Client: My target is a NIF system FeS cluster assembly NifU N-terminal domain-containing protein, or one domain of it: MYSPEVLDHFQAPRNVGEIADADAIGEVGNPISGNNIKLYLKIDDERITDARFRTFGCAASIAASSKLTEIIIGQTLEDAQQIQNDTVAEALGGLPPTKMHCSAMAADGVHTAVENYRKRQGLS

My starting binder is this nanobody: EVQLVESGGGLVQPGGSLTLSCAASGSIFGMSILAWYRQAPGKKRELVAGIESDDSTQYMDSVKGRFTISRDNAKNSVYLQMNSLRAEDTAVYYCTAMRYDPDSGTTITYWGQGTLVTVSS

Structure prediction before any mutation:
């Protein structure tokens, strides 16, 4: 059963869209399922100041991406890299076991965005 | 625009069965979630069962094993098979369709008018 938080974030997703001059972009997809997240970040002084996303996938993917943006806005890049595969699912009040991959995909999205940011700055 | 019309409600004795149907005026192909909600007098509306575009299903705990949601895309219809009915299943049942548009990032929710199910001896 989807939690009230999952349904809320699916029916009224937060921070949907793109950022034209994003400081970092992380794109993660599953070629078999076709699920995809593209995460756009604005970063100032190693801190995420804005986050937006586009996603193609199920209701759990939409809810996880929406919740992820609420979690990471205001975090340092170091804190954002500590987001685990189940962090978003727990923040949503849980996900069915068959949908846990959606929480993992959201975490991978922010990890990828931070990695891409650090590569462009010559950090690895 | 999609209009949803429920049917199949009625009076049934405990332990009985009913099949609820929901006919859509437009295609249900591409809906993110098709669902049944219910609302008993004086209670908040609650999600009973849902089926997603990948055919994954969700049920509230109290109806698992007794209710089955299904769909027929060719008939633009959603069904709820209700078995082993109990007095606490008495409610108005609503058909719902939810469509997420990835381009706009918005979700549109369509509601039916509801069909009354009464479980009484």
């Amino acid at each position: 059963m989807y939690s009230p938080e999952v349904l809320d974030h699916f029916q009224a997703p937060r921070n949907v869209g793109e950022i034209a001059d994003a400081d970092a972009i992380g794109e993660v997809g599953n070629p078999i399922s076709g699920n995809n997240i593209k995460l756009y970040l604005k970063i100032d002084d190693e801190r995420i100041t804005d986050a937006r996303f586009r996603t193609f996938g199920c209701a759990a993917s939409i809810a996880a991406s929406s919740k992820l943006t609420e979690i990471i806005i205001g975090q340092t890049l170091e804190d954002a890299q500590q987001i685990q595969n189940d962090t978003v699912a727990e923040a949503l009040g849980g996900l069915p076991p068959t949908k846990m991959h959606c929480s993992a995909m959201a975490a991978d999205g922010v990890h990828t965005a931070v990695e891409n940011y650090r590569k462009r700055q010559g950090l690895s | 625009e999609v209009q949803l019309v429920e049917s199949g409600g009625g009076l049934v004795q405990p332990g009985g069965s009913l099949t609820l149907s929901c006919a859509a005026s437009g295609s249900i192909f591409g809906m993110s979630i098709l669902a049944w909600y219910r609302q008993a007098p004086g209670k908040k509306r609650e999600l009973v069962a849902g089926i997603e575009s990948d055919d994954s299903t969700q049920y509230m705990d109290s109806v698992k094993g007794r209710f089955t949601i299904s769909r027929d895309n060719a008939k633009n219809s959603v069904y709820l098979q209700m078995n082993s009915l109990r007095a606490e299943d008495t409610a108005v049942y609503y058909c719902t369709a939810m469509r997420y548009d990835p381009d706009s990032g918005t979700t549109i929710t369509y509601w039916g008018q509801g069909t009354l199910v009464t479980v009484s001896s």

Where does it sit?

Consultant: On a patch formed by the target's Met1 and Tyr2, helical Phe10 and Gln11, strand residue Arg54, loop residue Lys99 and their neighbours. All structures and binding outcomes here are computed predictions, not measurements. Numbering is sequential along each chain, with no antibody scheme.

Client: What do the replacements S56M and D103G do?

Consultant: Affinity is expected to stay about the same, so the parent sequence, our best design so far, stands. In CDR2, Met56 trades serine's hydrogen bond to target Lys99 for packing against Lys99 and Tyr2. In CDR3, Gly103 keeps the hydrogen bond to target Arg54, which needs only the binder's backbone.

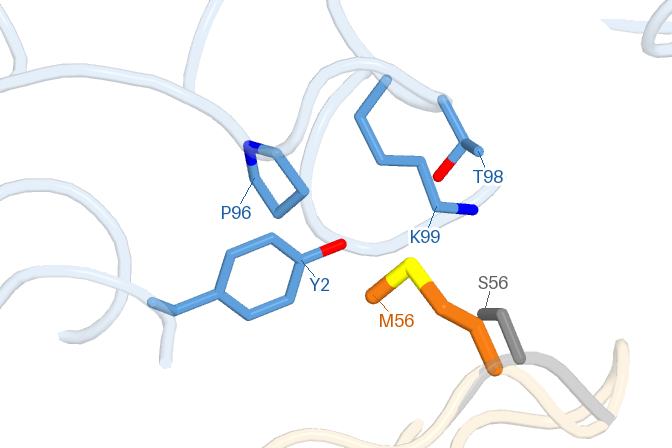
S56M is shown with the old side chain gray, the new one orange, and target Tyr2, Pro96, Thr98 and Lys99 blue. Each close-up shows one of several predicted models, with close polar atoms joined by dashes; the text goes by what most predictions agree on, which may be fewer bonds.

Client: And S32N with E52D?

Consultant: This variant is expected to enhance affinity and becomes the parent sequence. In CDR1, Asn32 still touches target Phe10 and adds a hydrogen bond to the backbone of Gly57. In CDR2, the shorter Asp52 loses a bond to the target's Ala59 backbone but keeps the Tyr2 hydrogen bond and Lys99 salt bridge. Either replacement could account for the gain.

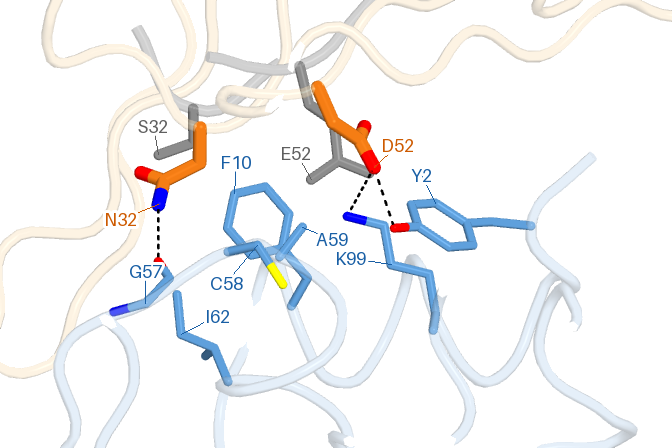
E52D and S32N appear with target Tyr2, Phe10, Gly57 and Lys99.

Client: What about I33T and Q58G?

Consultant: They are expected to reduce affinity sharply, and no reliable pose emerges. In the parent sequence, CDR1's Ile33 lies against target Tyr2, Phe10 and Ala59, and CDR2's Gln58 against Met1 and Tyr2. Smaller residues plausibly leave that largely hydrophobic surface poorly covered.

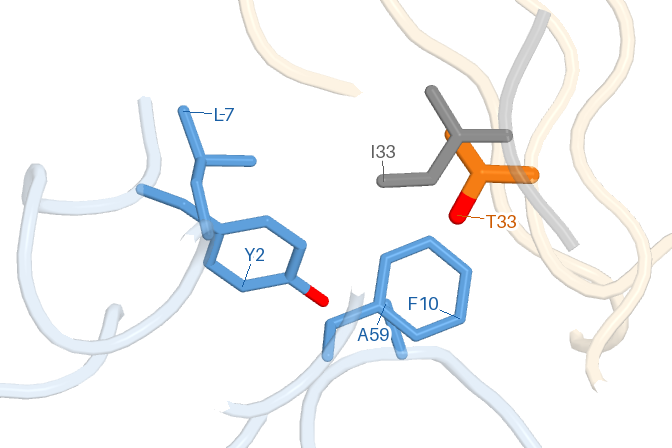
I33T is shown beside target Tyr2, Leu7, Phe10 and Ala59.

Client: How do S56G and Y100R fare?

Consultant: Greatly reduced affinity is expected, with the binder's placement uncertain. Ser56 only grazes target Lys99, whereas CDR3's Tyr100 rests on target Pro13 and Ile62. Putting a charge where an aromatic ring meets nonpolar residues is the likelier problem, though neither replacement is isolated.

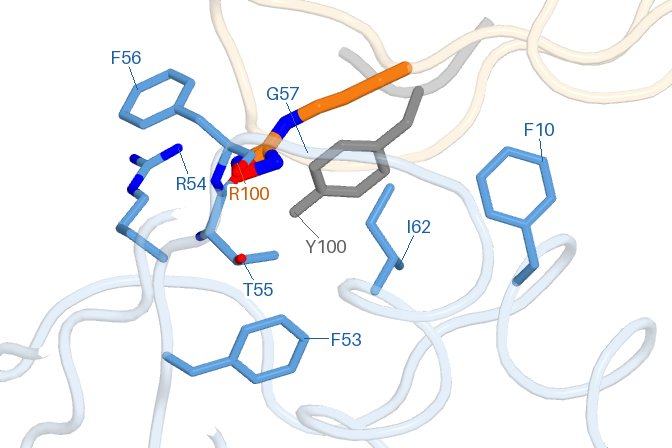
Y100R appears with target Phe10, Arg54 and Ile62.

Client: Suppose the variant has Q58E and T107L?

Consultant: That is expected to reduce affinity severely, and leaves no trustworthy structure. The parent sequence's Thr107, in CDR3, touches target Phe10 and Gln11 and hydrogen-bonds to the Phe10 backbone. Leucine has no hydroxyl for such a bond, and Glu58 would bring a charge near target Met1 and Tyr2. Either could matter.

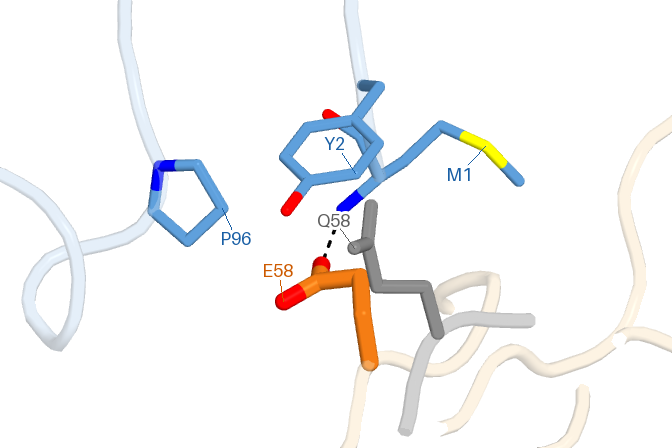
Q58E is drawn with target Met1, Tyr2 and Pro96.

Client: What happens with D52I and T107Q?

Consultant: Expect much lower affinity; the pose is unresolved. Isoleucine cannot reproduce Asp52's salt bridge to target Lys99 or its hydrogen bond to Tyr2. Glutamine is polar but may be too long for Thr107's place against target Phe10.

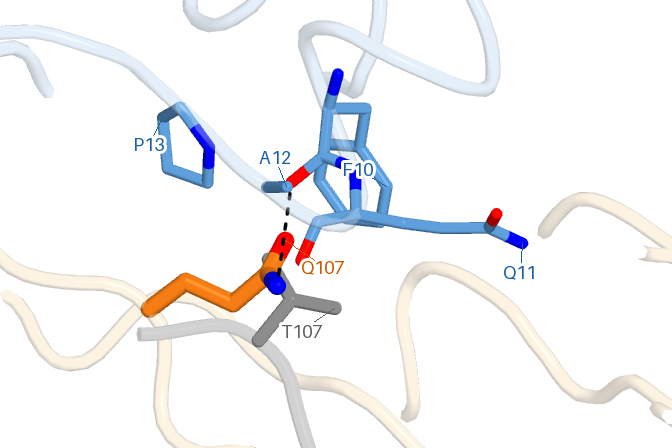
T107Q appears beside target Phe10, Gln11 and Pro13.

Client: And S56D with T109E?

Consultant: The pair is expected to enhance affinity, and both join the parent sequence. Where serine brushes target Lys99, Asp56 forms a salt bridge and also hydrogen-bonds to Thr98. In CDR3, Glu109 turns a marginal contact with target Gln11 into packing and a hydrogen bond. These gains seem to outweigh binder Asp52's lost packing against target Tyr2.

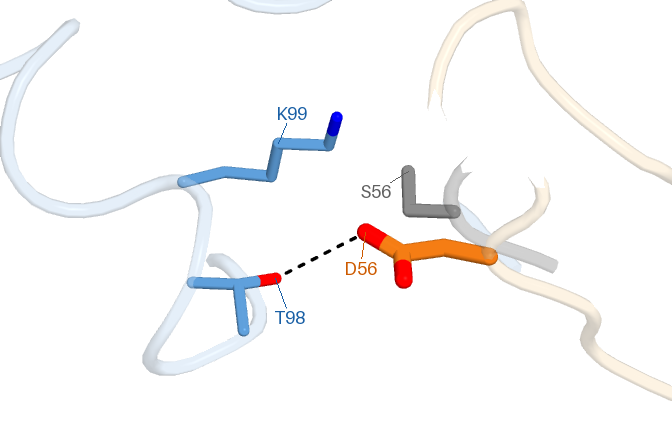
S56D is shown with target Thr98 and Lys99.

Client: What do I33Q and D54W give?

Consultant: A large expected reduction in affinity, without a dependable pose. Tryptophan removes the salt bridge between CDR2's Asp54 and target Lys99. Glutamine puts a polar amide where Ile33 meets the rings of target Tyr2 and Phe10. Both are plausible mismatches.

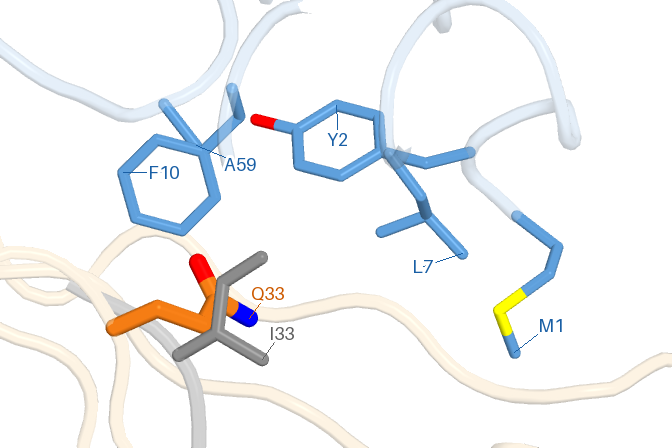
I33Q appears among target Tyr2, Leu7, Phe10 and Ala59.

Client: How about D54Y and Y100S?

Consultant: These are expected to reduce affinity greatly, and the new contacts cannot be read with confidence. Tyrosine lacks Asp54's charge for target Lys99, while serine is probably too small to replace Tyr100 against target Pro13 and Ile62.

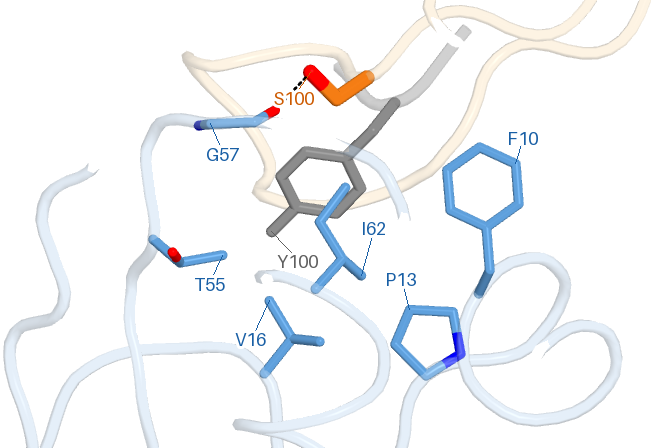
Y100S is drawn with target Phe10, Pro13, Val16 and Ile62.

Client: What of D52E with P102G?

Consultant: Affinity is expected to fall steeply. The contacts do not explain it: Glu52 keeps the bonds to target Tyr2 and Lys99, even adding packing against Tyr2, and CDR3's Gly102 retains proline's backbone bond to target Arg54. Glycine might loosen the loop, or the longer acid might fit less well.

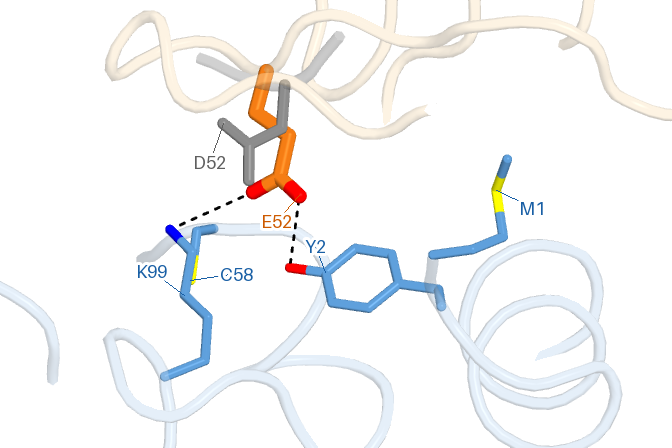
D52E appears with target Tyr2, Cys58 and Lys99.

Client: And D52F with G105I?

Consultant: This variant is expected to reduce affinity substantially. Phe52 lies against target Tyr2 and Leu7 but gives up aspartate's hydrogen bond and salt bridge. Binder Asp56 also loses its bonds to target Thr98 and Lys99, and binder Ile33 leaves target Tyr2. In CDR3, Ile105 presses on target Val16, which glycine only skims. The added nonpolar contact apparently cannot make up for the losses.

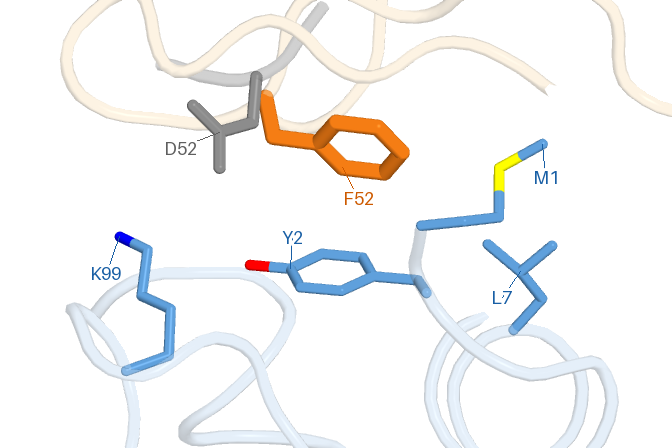
D52F is shown beside target Tyr2, Leu7 and Lys99.

Client: What follows from D56R and T107F?

Consultant: Far weaker affinity is expected, and no convincing pose is found. Arginine puts a positive charge where Asp56 pairs with target Lys99, which suggests repulsion. Phenylalanine adds bulk at target Phe10 and Gln11 without Thr107's hydrogen-bonding hydroxyl.

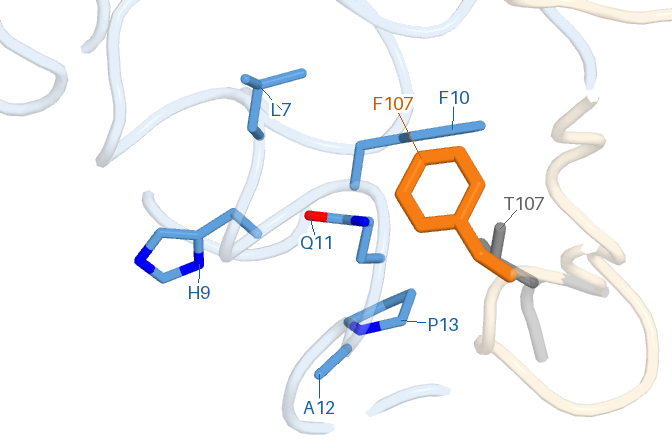
T107F, laid onto the earlier design's pose, appears with target Phe10, Gln11 and Pro13.

Client: How does the variant with N32T and E109H compare?

Consultant: It is expected to reduce affinity markedly. Thr32 touches target Phe10, Cys58 and Ala59 but lacks asparagine's bond to the Gly57 backbone. His109 stays against target Gln11 without glutamate's hydrogen bond, and binder Met98 loses contact with that residue. The missing hydrogen bonds are a reasonable explanation.

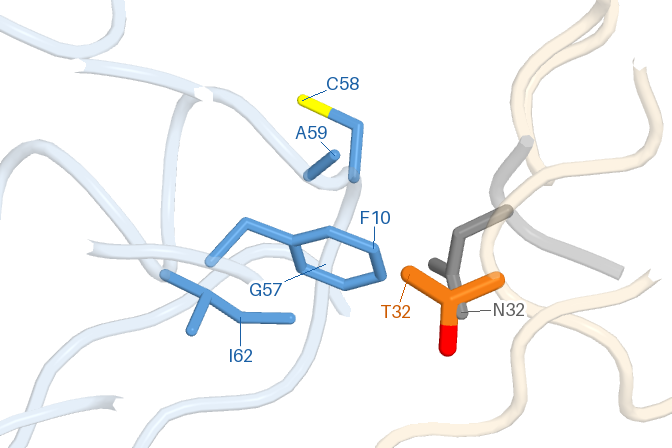
N32T is drawn with target Phe10, Gly57, Cys58 and Ala59.

Client: What about Q58H and T107V?

Consultant: A large drop in affinity is expected. In the current parent sequence, Gln58 hydrogen-bonds to the backbone of target Met1 and Tyr2; His58 only packs there and on Pro96. Val107 preserves threonine's shape and packing but not its bond to the target's Phe10 backbone. Binder Glu109 also loses packing against target Gln11. Filling the space seems insufficient without the polar partners.

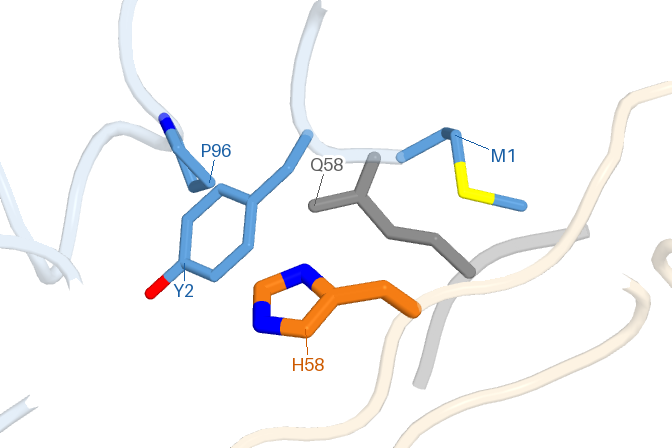
Q58H appears beside target Met1, Tyr2 and Pro96.

Client: And N32F with I33Y?

Consultant: Together they are expected to reduce affinity. Phe32 exchanges the bond to target Gly57 for contact with Ala59 and Ile62, while Tyr33 keeps target Tyr2 and Phe10 but leaves Ala59. Despite some added packing elsewhere, binder Tyr100 loses target Pro13, and binder Thr107 no longer packs against target Phe10. The larger rings may shift how CDR3 sits.

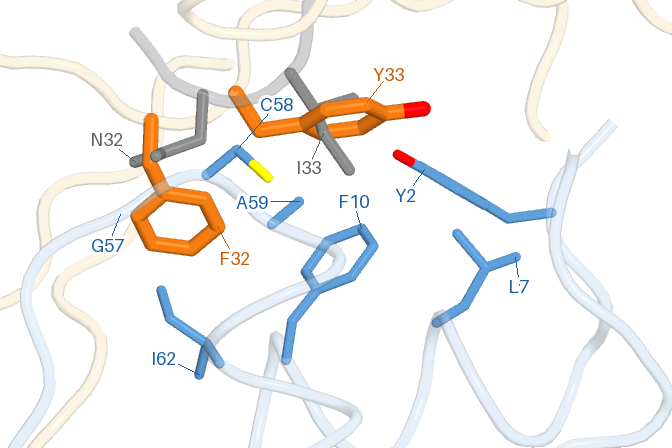
N32F and I33Y are shown with target Tyr2, Phe10, Gly57, Ala59 and Ile62.

Client: What do I33L and P102A do?

Consultant: They are expected to enhance affinity and are carried into the parent sequence. Leu33 keeps target Phe10 but drops isoleucine's contacts with Tyr2 and Ala59, and Ala102 preserves the backbone bond to target Arg54. Binder Asp52, Asp56 and Gln58 gain packing against target Tyr2, Lys99 and Pro96, respectively. However, Asp56 loses its salt bridge and Gln58 its bond to the Tyr2 backbone, so the contacts give no clear reason for the gain.

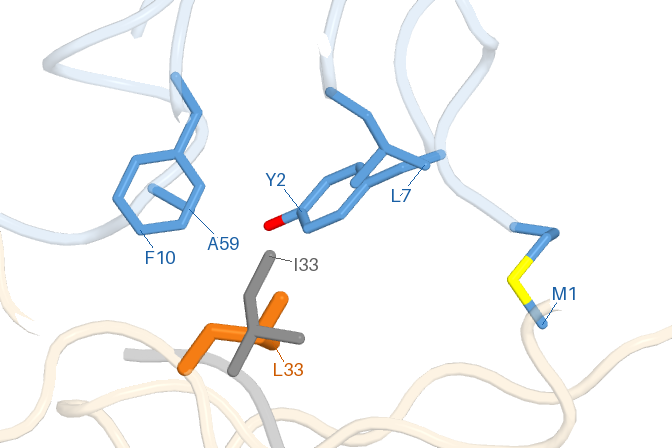
I33L appears among target Tyr2, Leu7, Phe10 and Ala59.

Client: Which design is best overall?

Consultant: That variant, carrying S32N, I33L, E52D, S56D, P102A and T109E. Its interface is modelled confidently, and its expected affinity is far above the starting design's. Its sequence is: EVQLVESGGGLVQPGGSLTLSCAASGSIFGMNLLAWYRQAPGKKRELVAGIDSDDDTQYMDSVKGRFTISRDNAKNSVYLQMNSLRAEDTAVYYCTAMRYDADSGTTIEYWGQGTLVTVSS

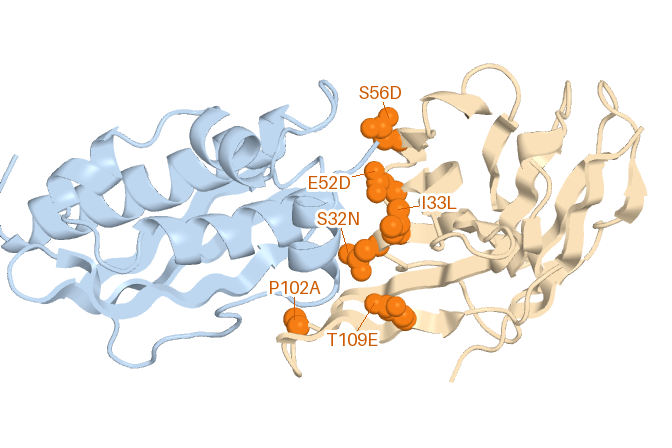
The whole final complex has the target pale blue, the binder pale orange, and side chains that differ from the start as orange spheres.

Client: So what does this target want from a binder?

Consultant: Replacements come in pairs here, so single-position preferences are inferences. The predictions favor nonpolar cover around target Phe10: an aliphatic residue such as leucine at binder position 33, with Met98 alongside, and Tyr100 over target Pro13 and Ile62. Near target Lys99 they favor short acids at binder positions 52, 54 and 56, though methionine at 56 appears about as acceptable as the original serine.

They also favor side chains that hydrogen-bond: binder Asn32, Gln58 and Thr107 to the backbone of target Gly57, Met1 and Phe10, respectively, and binder Glu109 to target Gln11. Binder position 102 holds target Arg54 through its backbone and accommodates alanine or proline, while glycine is suspect.

The predictions argue against hydrophobic residues at binder positions 52 and 54, a positive charge at 56, polar residues at 33, paired aromatics at 32 and 33, and losing the ring at 100. Across the site, they favor packing that leaves the main hydrogen bonds in place.